Biochemist: The target is an Actinosynnema peptidase M41 domain-containing protein.

Target sequence: MDTPRLALTGTAHHEAGHAVIALALGGTVRAIRLTRVGGDWRGDIGLRFPDDPQVVPDLVVAMLAGAHAERHWHELHRPRRAHYPYDIDAGTAWDRDQAHELLAALPRHQRPAHHELDARAARLVVAHWARVEHLAARLIQHKQPSA

Starting minibinder: ELEEDFVEPSDDGSTYKAILVYFDDDDDDDDDAIVIFFDKDGNIVEEQDVEDPDDAAVRDPDGNLVIFARRR

The predicted pose of the binder on its target:
């Protein structure tokens, strides 16, 4: 798989992870935007949950799900002959920073540990993998139709 | 607002969730978009190309109208 297709694939799974997990947790998705800049792809997503402190942990889980979906795809398809040039942790720092900010806004006694929500995101991505993979495949196929 | 072009699923007998996906490619002047419709269980049930994403309207998961910026 060449680098431009690998970039789109990583980004598509990242955004699909956000979207599928947000829907599973009762949130909504306003839009996904996939932007090609030169030989690279970037993604944006608008997640929407009720304005209720009790749903903030679910929103955080959905925000952390993008990196987990991208990582899970890479683990399943561990391309022995392909190099994945992206540092997933560096490319997902924004999601983690936003998650920390959301949690910091909660009262301390209602504030779950970040690592617990991160583990929950990983489990949900695996549990919903068929839906994540299906959505990601549709995003990829739209830009790179198969023969 | 008075003007809209709805992008709706072919079978509108139930509530659907919809996600608008924009593709913005700087190598090409063509912006394009698709709308992906999901059932209440989170399965994809339909996809539609959006002919003019700047003029399209989509219902949010609660059925509210979402209007994109109108051009020209």
């Amino acid at each position: 798989m060449d680098t431009p297709r690998l970039a789109l694939t990583g980004t598509a799974h990242h955004e699909a992870g956000h979207a599928v997990i947000a829907l599973a947790l009762g949130g909504t998705v306003r839009a996904i935007r996939l932007t090609r800049v030169g030989g690279d792809w970037r993604g944006d997503i608008g997640l929407r949950f009720p304005d209720d402190p009790q749903v903030v942990p679910d929103l955080v889980v959905a925000m952390l799900a993008g990196a987990h979906a991208e990582r899970h795809w890479h683990e399943l398809h561990r391309p022995r002959r392909a190099h994945y040039p992206y540092d997933i942790d560096a490319g997902t720092a924004w999601d983690r920073d936003q998650a920390h900010e959301l949690l910091a806004a909660l009262p301390r006694h209602q504030r779950p540990a970040h690592h617990e929500l991160d583990a929950r995101a990983a489990r949900l991505v695996v549990a919903h993998w068929a839906r994540v993979e299906h959505l990601a495949a549709r995003l990829i196929q739209h830009k790179q139709p198969s023969a | 607002e008075l003007e809209e072009d709805f992008v709706e699923p072919s079978d509108d007998g139930s509530t659907y969730k919809a996600i608008l996906v924009y593709f913005d490619d700087d190598d090409d002047d063509d912006d394009d978009a698709i709308v992906i419709f999901f059932d209440k269980d989170g399965n994809i049930v339909e996809e539609q190309d959006v002919e003019d994403p700047d003029d399209a309207a989509v219902r949010d998961p609660d059925g509210n109208l979402v209007i994109f910026a109108r051009r020209r």

Structural biologist: Every structure and binding effect here is a computed prediction, presumably a reasonable guess, but not a measurement.

Biochemist: The starting binder is our reference. The first mutant has V to L at position 21 and D to L at position 27. V21 rests against target I32 and L139, and D27 forms a salt bridge with target R36. Is this a predicted upgrade or downgrade?

Structural biologist: A downgrade, with no reliable bound arrangement. Leucine may crowd the valine's site, or the lost charge may matter.

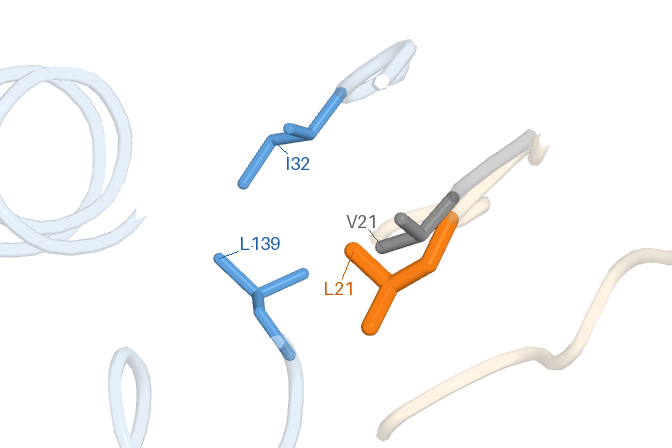
V to L at position 21, with the old side chain gray, the new one orange, and target I32 and L139 blue. Throughout, dashed lines are the polar contacts of just the one model drawn; some don't hold up in repeat predictions, and the text doesn't count them.

Biochemist: Take K to M at position 17 and E to Y at position 47. K17 touches target L23, while E47 pairs with target R138. Might we expect poorer binding?

Structural biologist: No; it should be similar, so the reference stays. The binder shifts, M17 reaches target T28 as well as L23, and Y47 lies against target R138. New contacts may offset the lost salt bridge.

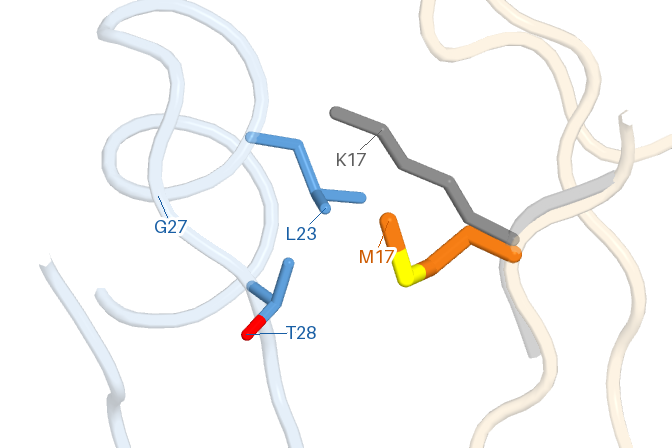
K to M at position 17, with target L23, G27 and T28.

Biochemist: Binder I19 nestles against target V29 and I32. Would I to E at position 19 bind better or worse than the reference?

Structural biologist: Far worse, by prediction, and the binder cannot be placed with confidence. Burying a carboxylate against that hydrophobic patch is probably costly.

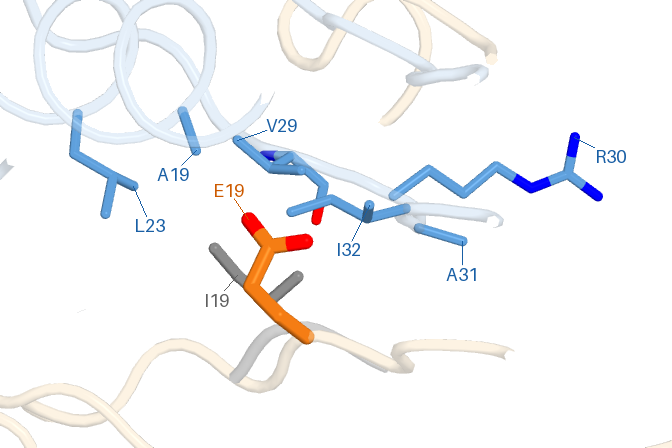
I to E at position 19, overlaid on the reference pose, with target L23, V29 and I32.

Biochemist: What about D to F at position 27, which pairs with target R36, and F to K at position 38, which contacts target L23 and L135? Upgrade or downgrade?

Structural biologist: A large predicted downgrade, without a trustworthy pose. Lysine probably suits those leucines poorly, though replacing the aspartate could contribute.

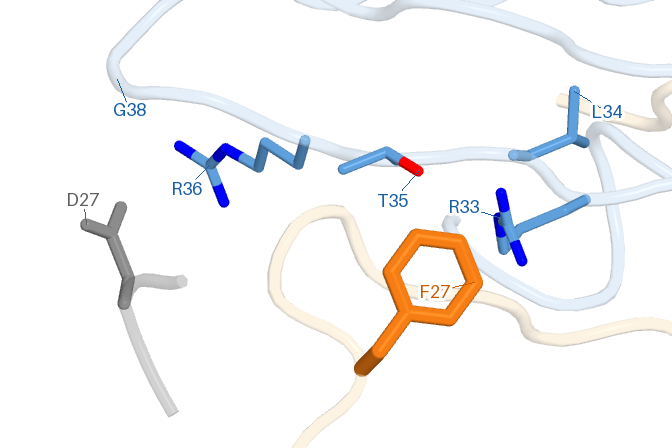
D to F at position 27, overlaid on the reference pose, with target T35, R36 and G38.

Biochemist: Now I to T at position 34, which touches target H142, and P to V at position 61, a loop site with no lasting contact. Should binding be weaker?

Structural biologist: Yes, weaker binding is expected. T34 still meets target H142, but binder D32 loses its hydrogen bond to that histidine, and binder D27 its salt bridge. The smaller, polar threonine may cover the ring less well, or losing proline may loosen the fold.

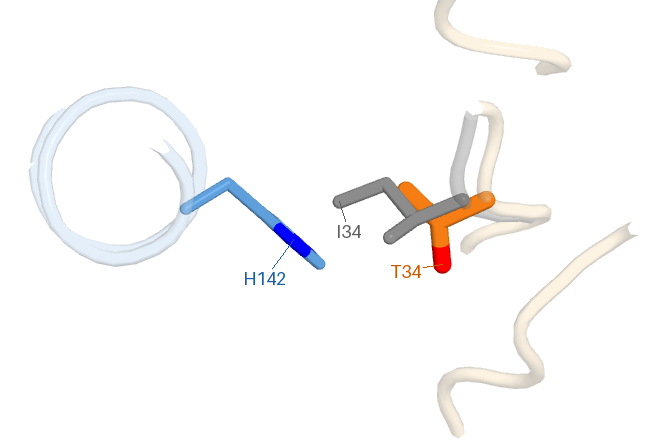
I to T at position 34, with target H142.

Biochemist: Suppose V to L at position 21, beside target I32 and L139, comes with D to H at position 25, which pairs with target R36. Better or worse?

Structural biologist: Much worse in the prediction, with no dependable pose. Both mutants carrying L21 suffer, suggesting limited room there, but neither isolates it.

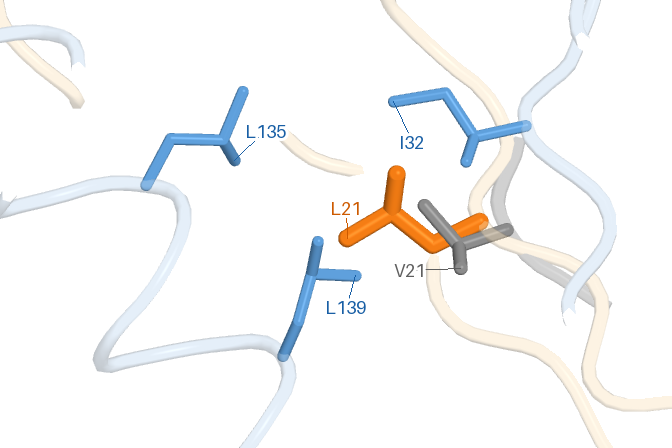
V to L at position 21, with target I32, L135 and L139.

Biochemist: Consider D to E at position 26 and A to G at position 33. D26 bonds to the backbone of target R36 and G38 and touches V37; A33 has no steady partner. An upgrade or a downgrade?

Structural biologist: A predicted upgrade, and our new reference. E26 keeps target R36 and V37 but releases G38, while G33 grazes target H142. The pose shifts, bringing binder F6 to target R30 and A31, and binder E8 to target R48, although binder D27 loses its salt bridge. That resettling may explain the gain; neither substitution can claim it alone.

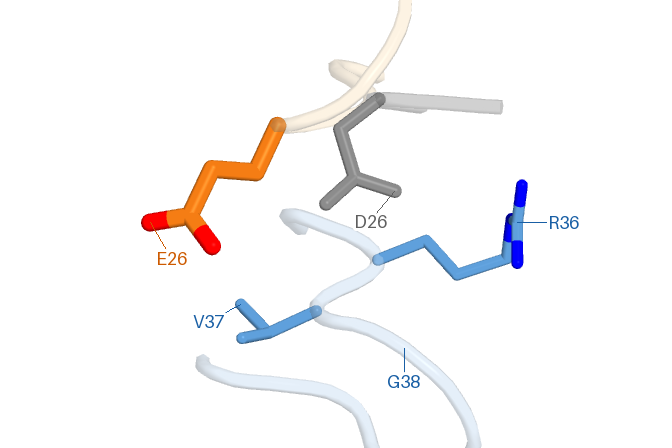
D to E at position 26, with target R36, V37 and G38.

Biochemist: Next come Y to V at position 22 and F to Y at position 38. Y22 pairs backbones with target I32 and L34 and leans on R33; F38 meets target L23 and L135. Might binding suffer?

Structural biologist: No; similar binding is expected, and we keep the reference. V22 preserves those contacts, probably because strand pairing needs no ring. Y38 loses target L135, while binder D31 gains a salt bridge to target R33.

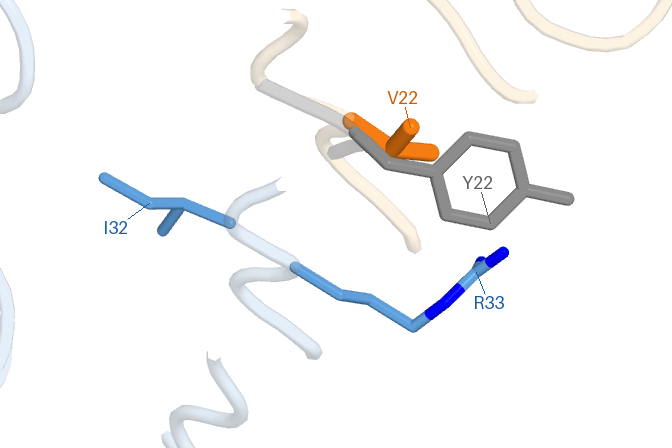
Y to V at position 22, with target I32 and R33.

Biochemist: Binder A18 only brushes target V29, and binder G42 target R131. Would A to L at position 18 with G to P at position 42 bind better or worse?

Structural biologist: Far worse, as modelled. L18 gains nothing, P42 has no steady contact, and the binder shifts, losing backbone hydrogen bonds from its D41 to target R131 and its F6 to target R30. Proline may distort the loop, though leucine could share the blame.

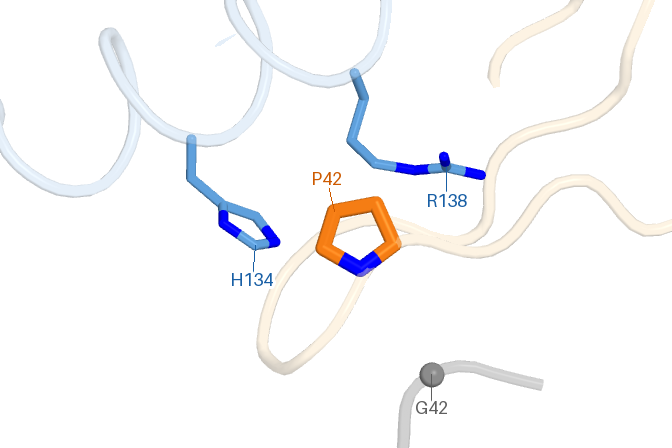
G to P at position 42, with the old binder overlaid on the new pose, near target H134 and R138.

Biochemist: And Y to L at position 22 alone, where the ring lies against target R33? Upgrade or downgrade?

Structural biologist: Neither; a predicted sideways move, not carried forward. L22 retains the strand pairing and the contact with target R33, so the ring seems dispensable.

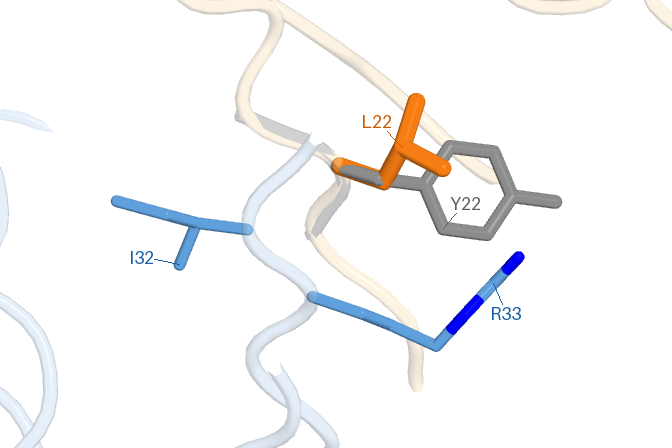
Y to L at position 22, with target I32 and R33.

Biochemist: Try F to L at position 6 and D to E at position 49. F6 contacts target R30 and A31, and D49 skims target H142. Is poorer binding expected?

Structural biologist: No; it should be comparable, leaving the reference unchanged. L6 loses steady contact while E49 settles against target H142, so loss and gain may cancel.

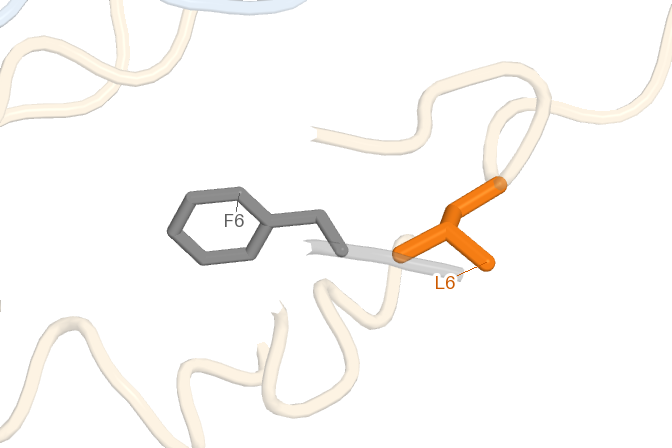
F to L at position 6, with the old binder overlaid on the new pose and no target residue near enough to draw.

Biochemist: How about V to P at position 7, which grazes target R30, and E to S at position 47, which forms a salt bridge with target R138? Better or worse?

Structural biologist: Better, by prediction, so both enter the reference. S47 hydrogen-bonds to target R138. P7 still hardly reaches the target, but neighbouring F6 gains contact with target R33 and D44. Proline may steady that loop, though its contribution cannot be separated from serine's.

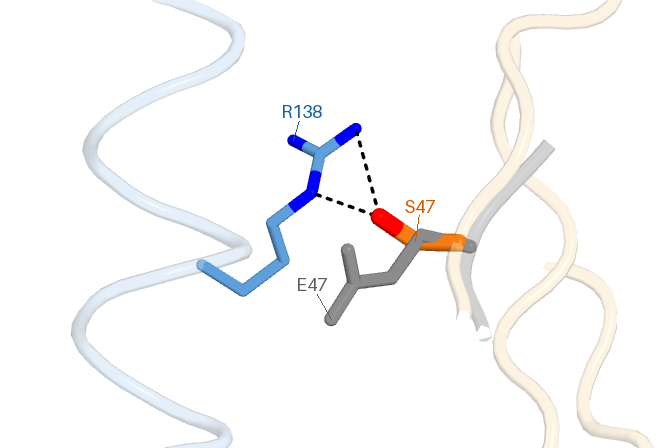
E to S at position 47, with target R138.

Biochemist: Binder Y22 now touches target A31 as well as R33. Is Y to I at position 22 an upgrade or a downgrade?

Structural biologist: Neither, as computed, so tyrosine stays. I22 loses target A31 but keeps R33 and the backbone bonds, again suggesting that the main chain matters most here.

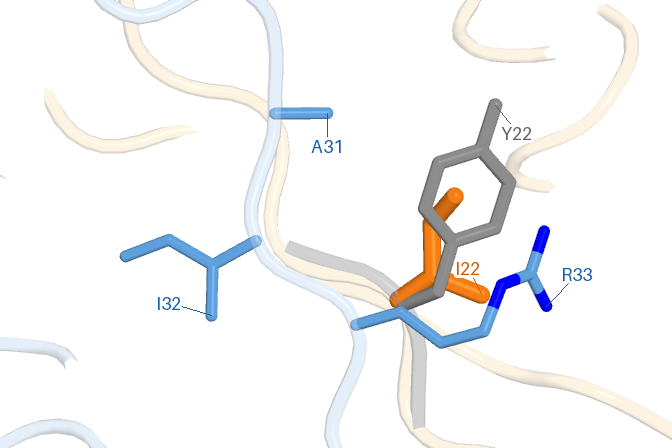
Y to I at position 22, with target A31, I32 and R33.

Biochemist: Now F to E at position 6 and E to D at position 26. F6 spreads across target R30, A31, R33 and D44 through G46; E26 holds target R36 and V37. Might this bind more poorly?

Structural biologist: Yes, poorer binding is expected. E6 merely brushes target R30 and A31, and D26 loses target V37. Lost packing plausibly outweighs the salt bridges gained elsewhere.

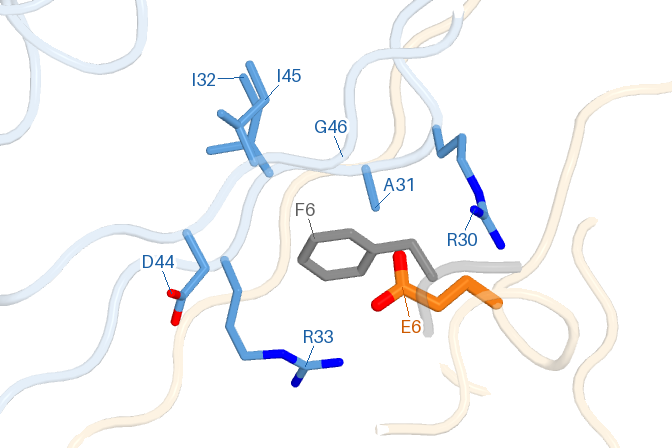
F to E at position 6, with target R30, A31, R33 and D44 through G46.

Biochemist: Binder A69 sits in a loop without lasting target contact. Would A to P at position 69 bind better or worse?

Structural biologist: Better in the prediction, and it joins the reference. P69 makes no steady contact either, so the contacts offer no clear explanation. Loop stiffening is one possibility.

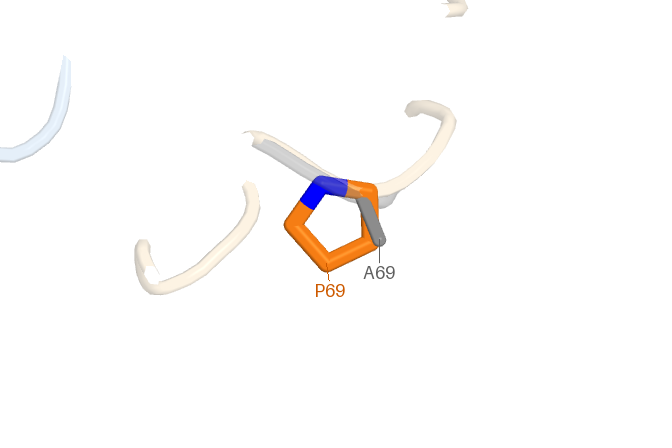
A to P at position 69, with no target residue close enough to show.

Biochemist: Take E to S at position 1 and D to P at position 31. E1 pairs backbones with target I45, touches W94 and lies near negatively charged D44; binder D31 has no steady partner. Upgrade or downgrade?

Structural biologist: A predicted upgrade, and both are kept. S1 retains the backbone pairing and hydrogen-bonds to target D44, giving up W94. Trading repulsion for a hydrogen bond probably helps, though P31, still without steady contact, might help by shaping its loop.

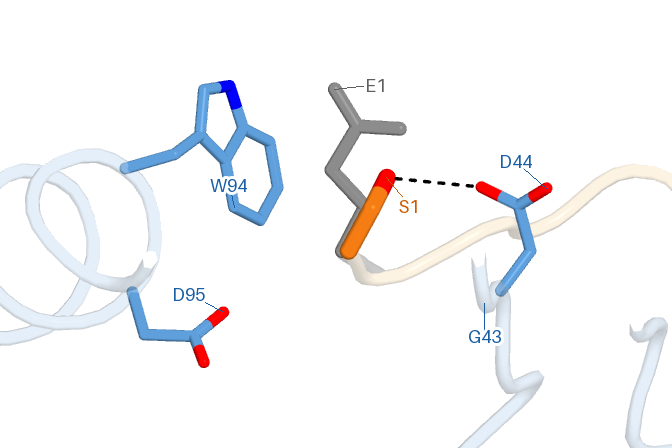
E to S at position 1, with target G43, D44, W94 and D95.

Biochemist: What of E to D at position 26, beside target R36 and V37, with D to S at position 55, which lacks stable contact? Should binding weaken?

Structural biologist: Yes, that is the prediction. D26 keeps those contacts, but binder D32 loses its salt bridge with target K143. The shorter side chain may alter how the binder sits, although the cause is unclear.

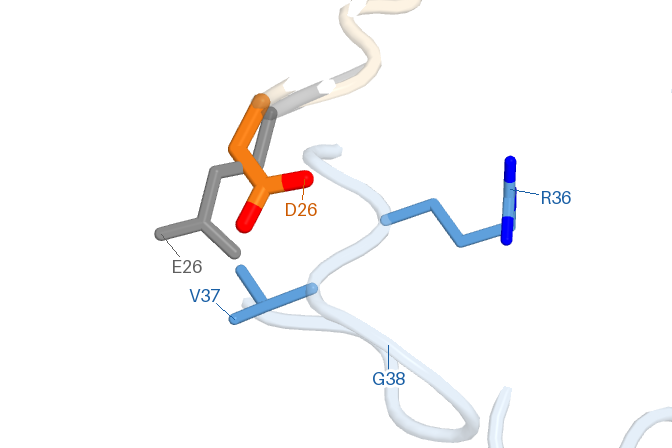
E to D at position 26, with target R36, V37 and G38.

Biochemist: And if E to D at position 26, at that same site, accompanies P to V at position 7, which skims target R30? Better or worse?

Structural biologist: Worse than the reference, as modelled. V7 still skims target R30 and D26 adds a bond to target G38, but binder D24 comes away from target R33. Every return to D26 fares worse, which hints that glutamate is preferable, though it never changes alone.

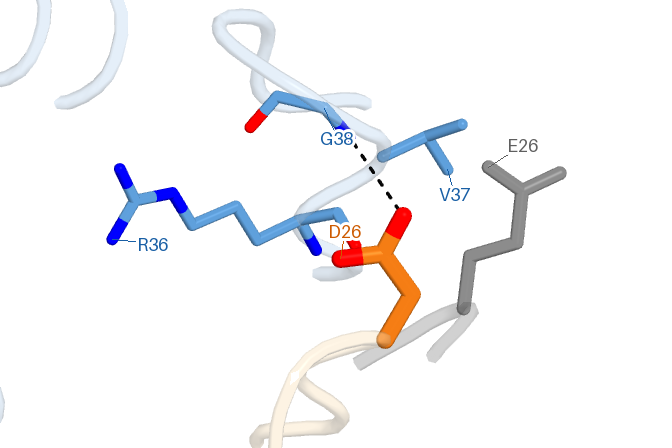
E to D at position 26, beside target R36, V37 and G38.

Biochemist: Consider D to N at position 24 and D to S at position 49. D24 pairs backbones with target L34 and R36 and touches R33 and T35; D49 forms a salt bridge with target R138. Upgrade or downgrade?

Structural biologist: A predicted downgrade. N24 keeps its contacts, but S49 loses the salt bridge and only grazes target H142, while binder I34 parts from target R138. Removing negative charge near these arginines is a likely cost.

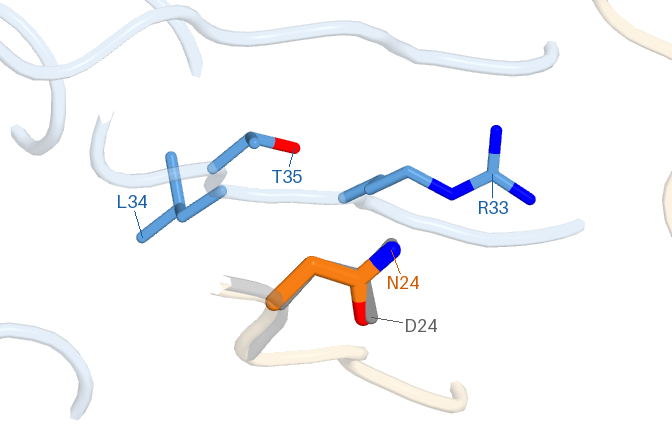
D to N at position 24, with target R33, L34 and T35.

Biochemist: Which design comes out best overall?

Structural biologist: The one carrying S1, P7, E26, P31, G33, S47 and P69. It is predicted to bind far better than the start, with a confidently modelled interface.

Its sequence: SLEEDFPEPSDDGSTYKAILVYFDDEDDDDPDGIVIFFDKDGNIVESQDVEDPDDAAVRDPDGNLVIFPRRR

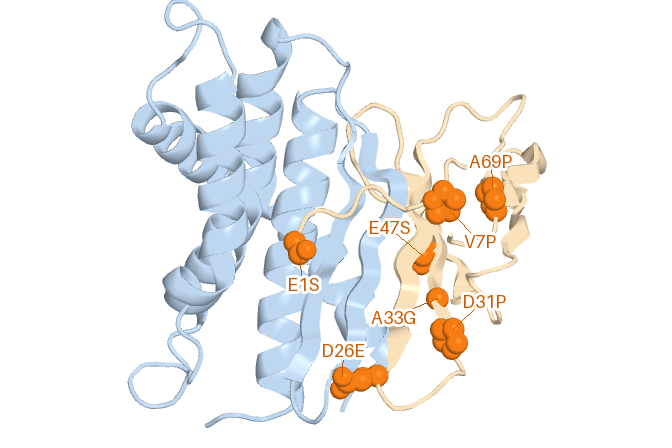
The whole final complex, with the target pale blue, the binder pale orange, and side chains that differ from the start as orange spheres.

Biochemist: So what does this target want from a binder?

Structural biologist: The predictions favor a binder strand whose positions 20, 22, 24 and adjoining 26 pair backbones with target I32 through R36. Hydrophobic side chains flank that pairing: binder I19 against target V29 and I32, compact V21 against target I32 and L139, and binder F23, I34, F38 and I44 along the target helices. Position 22 accepts tyrosine, valine, leucine or isoleucine.

Around that core, they favor acidic or hydrogen-bonding partners for basic residues: binder D24 near target R33, binder D32 at target H142 and K143, and binder S47 and D49 at target R138. The preferred binder also has a neutral, polar S1 beside target D44, an aromatic F6, glutamate at 26, and loop prolines at 7, 31 and 69, although only P69 shows its benefit alone.

They argue most directly against negative charge at binder position 19. From paired substitutions, and so less certainly, they also discourage glutamate at 6, leucine at 21, threonine at 34, lysine at 38, proline at 42, and removing the acids at 24 and 49 together.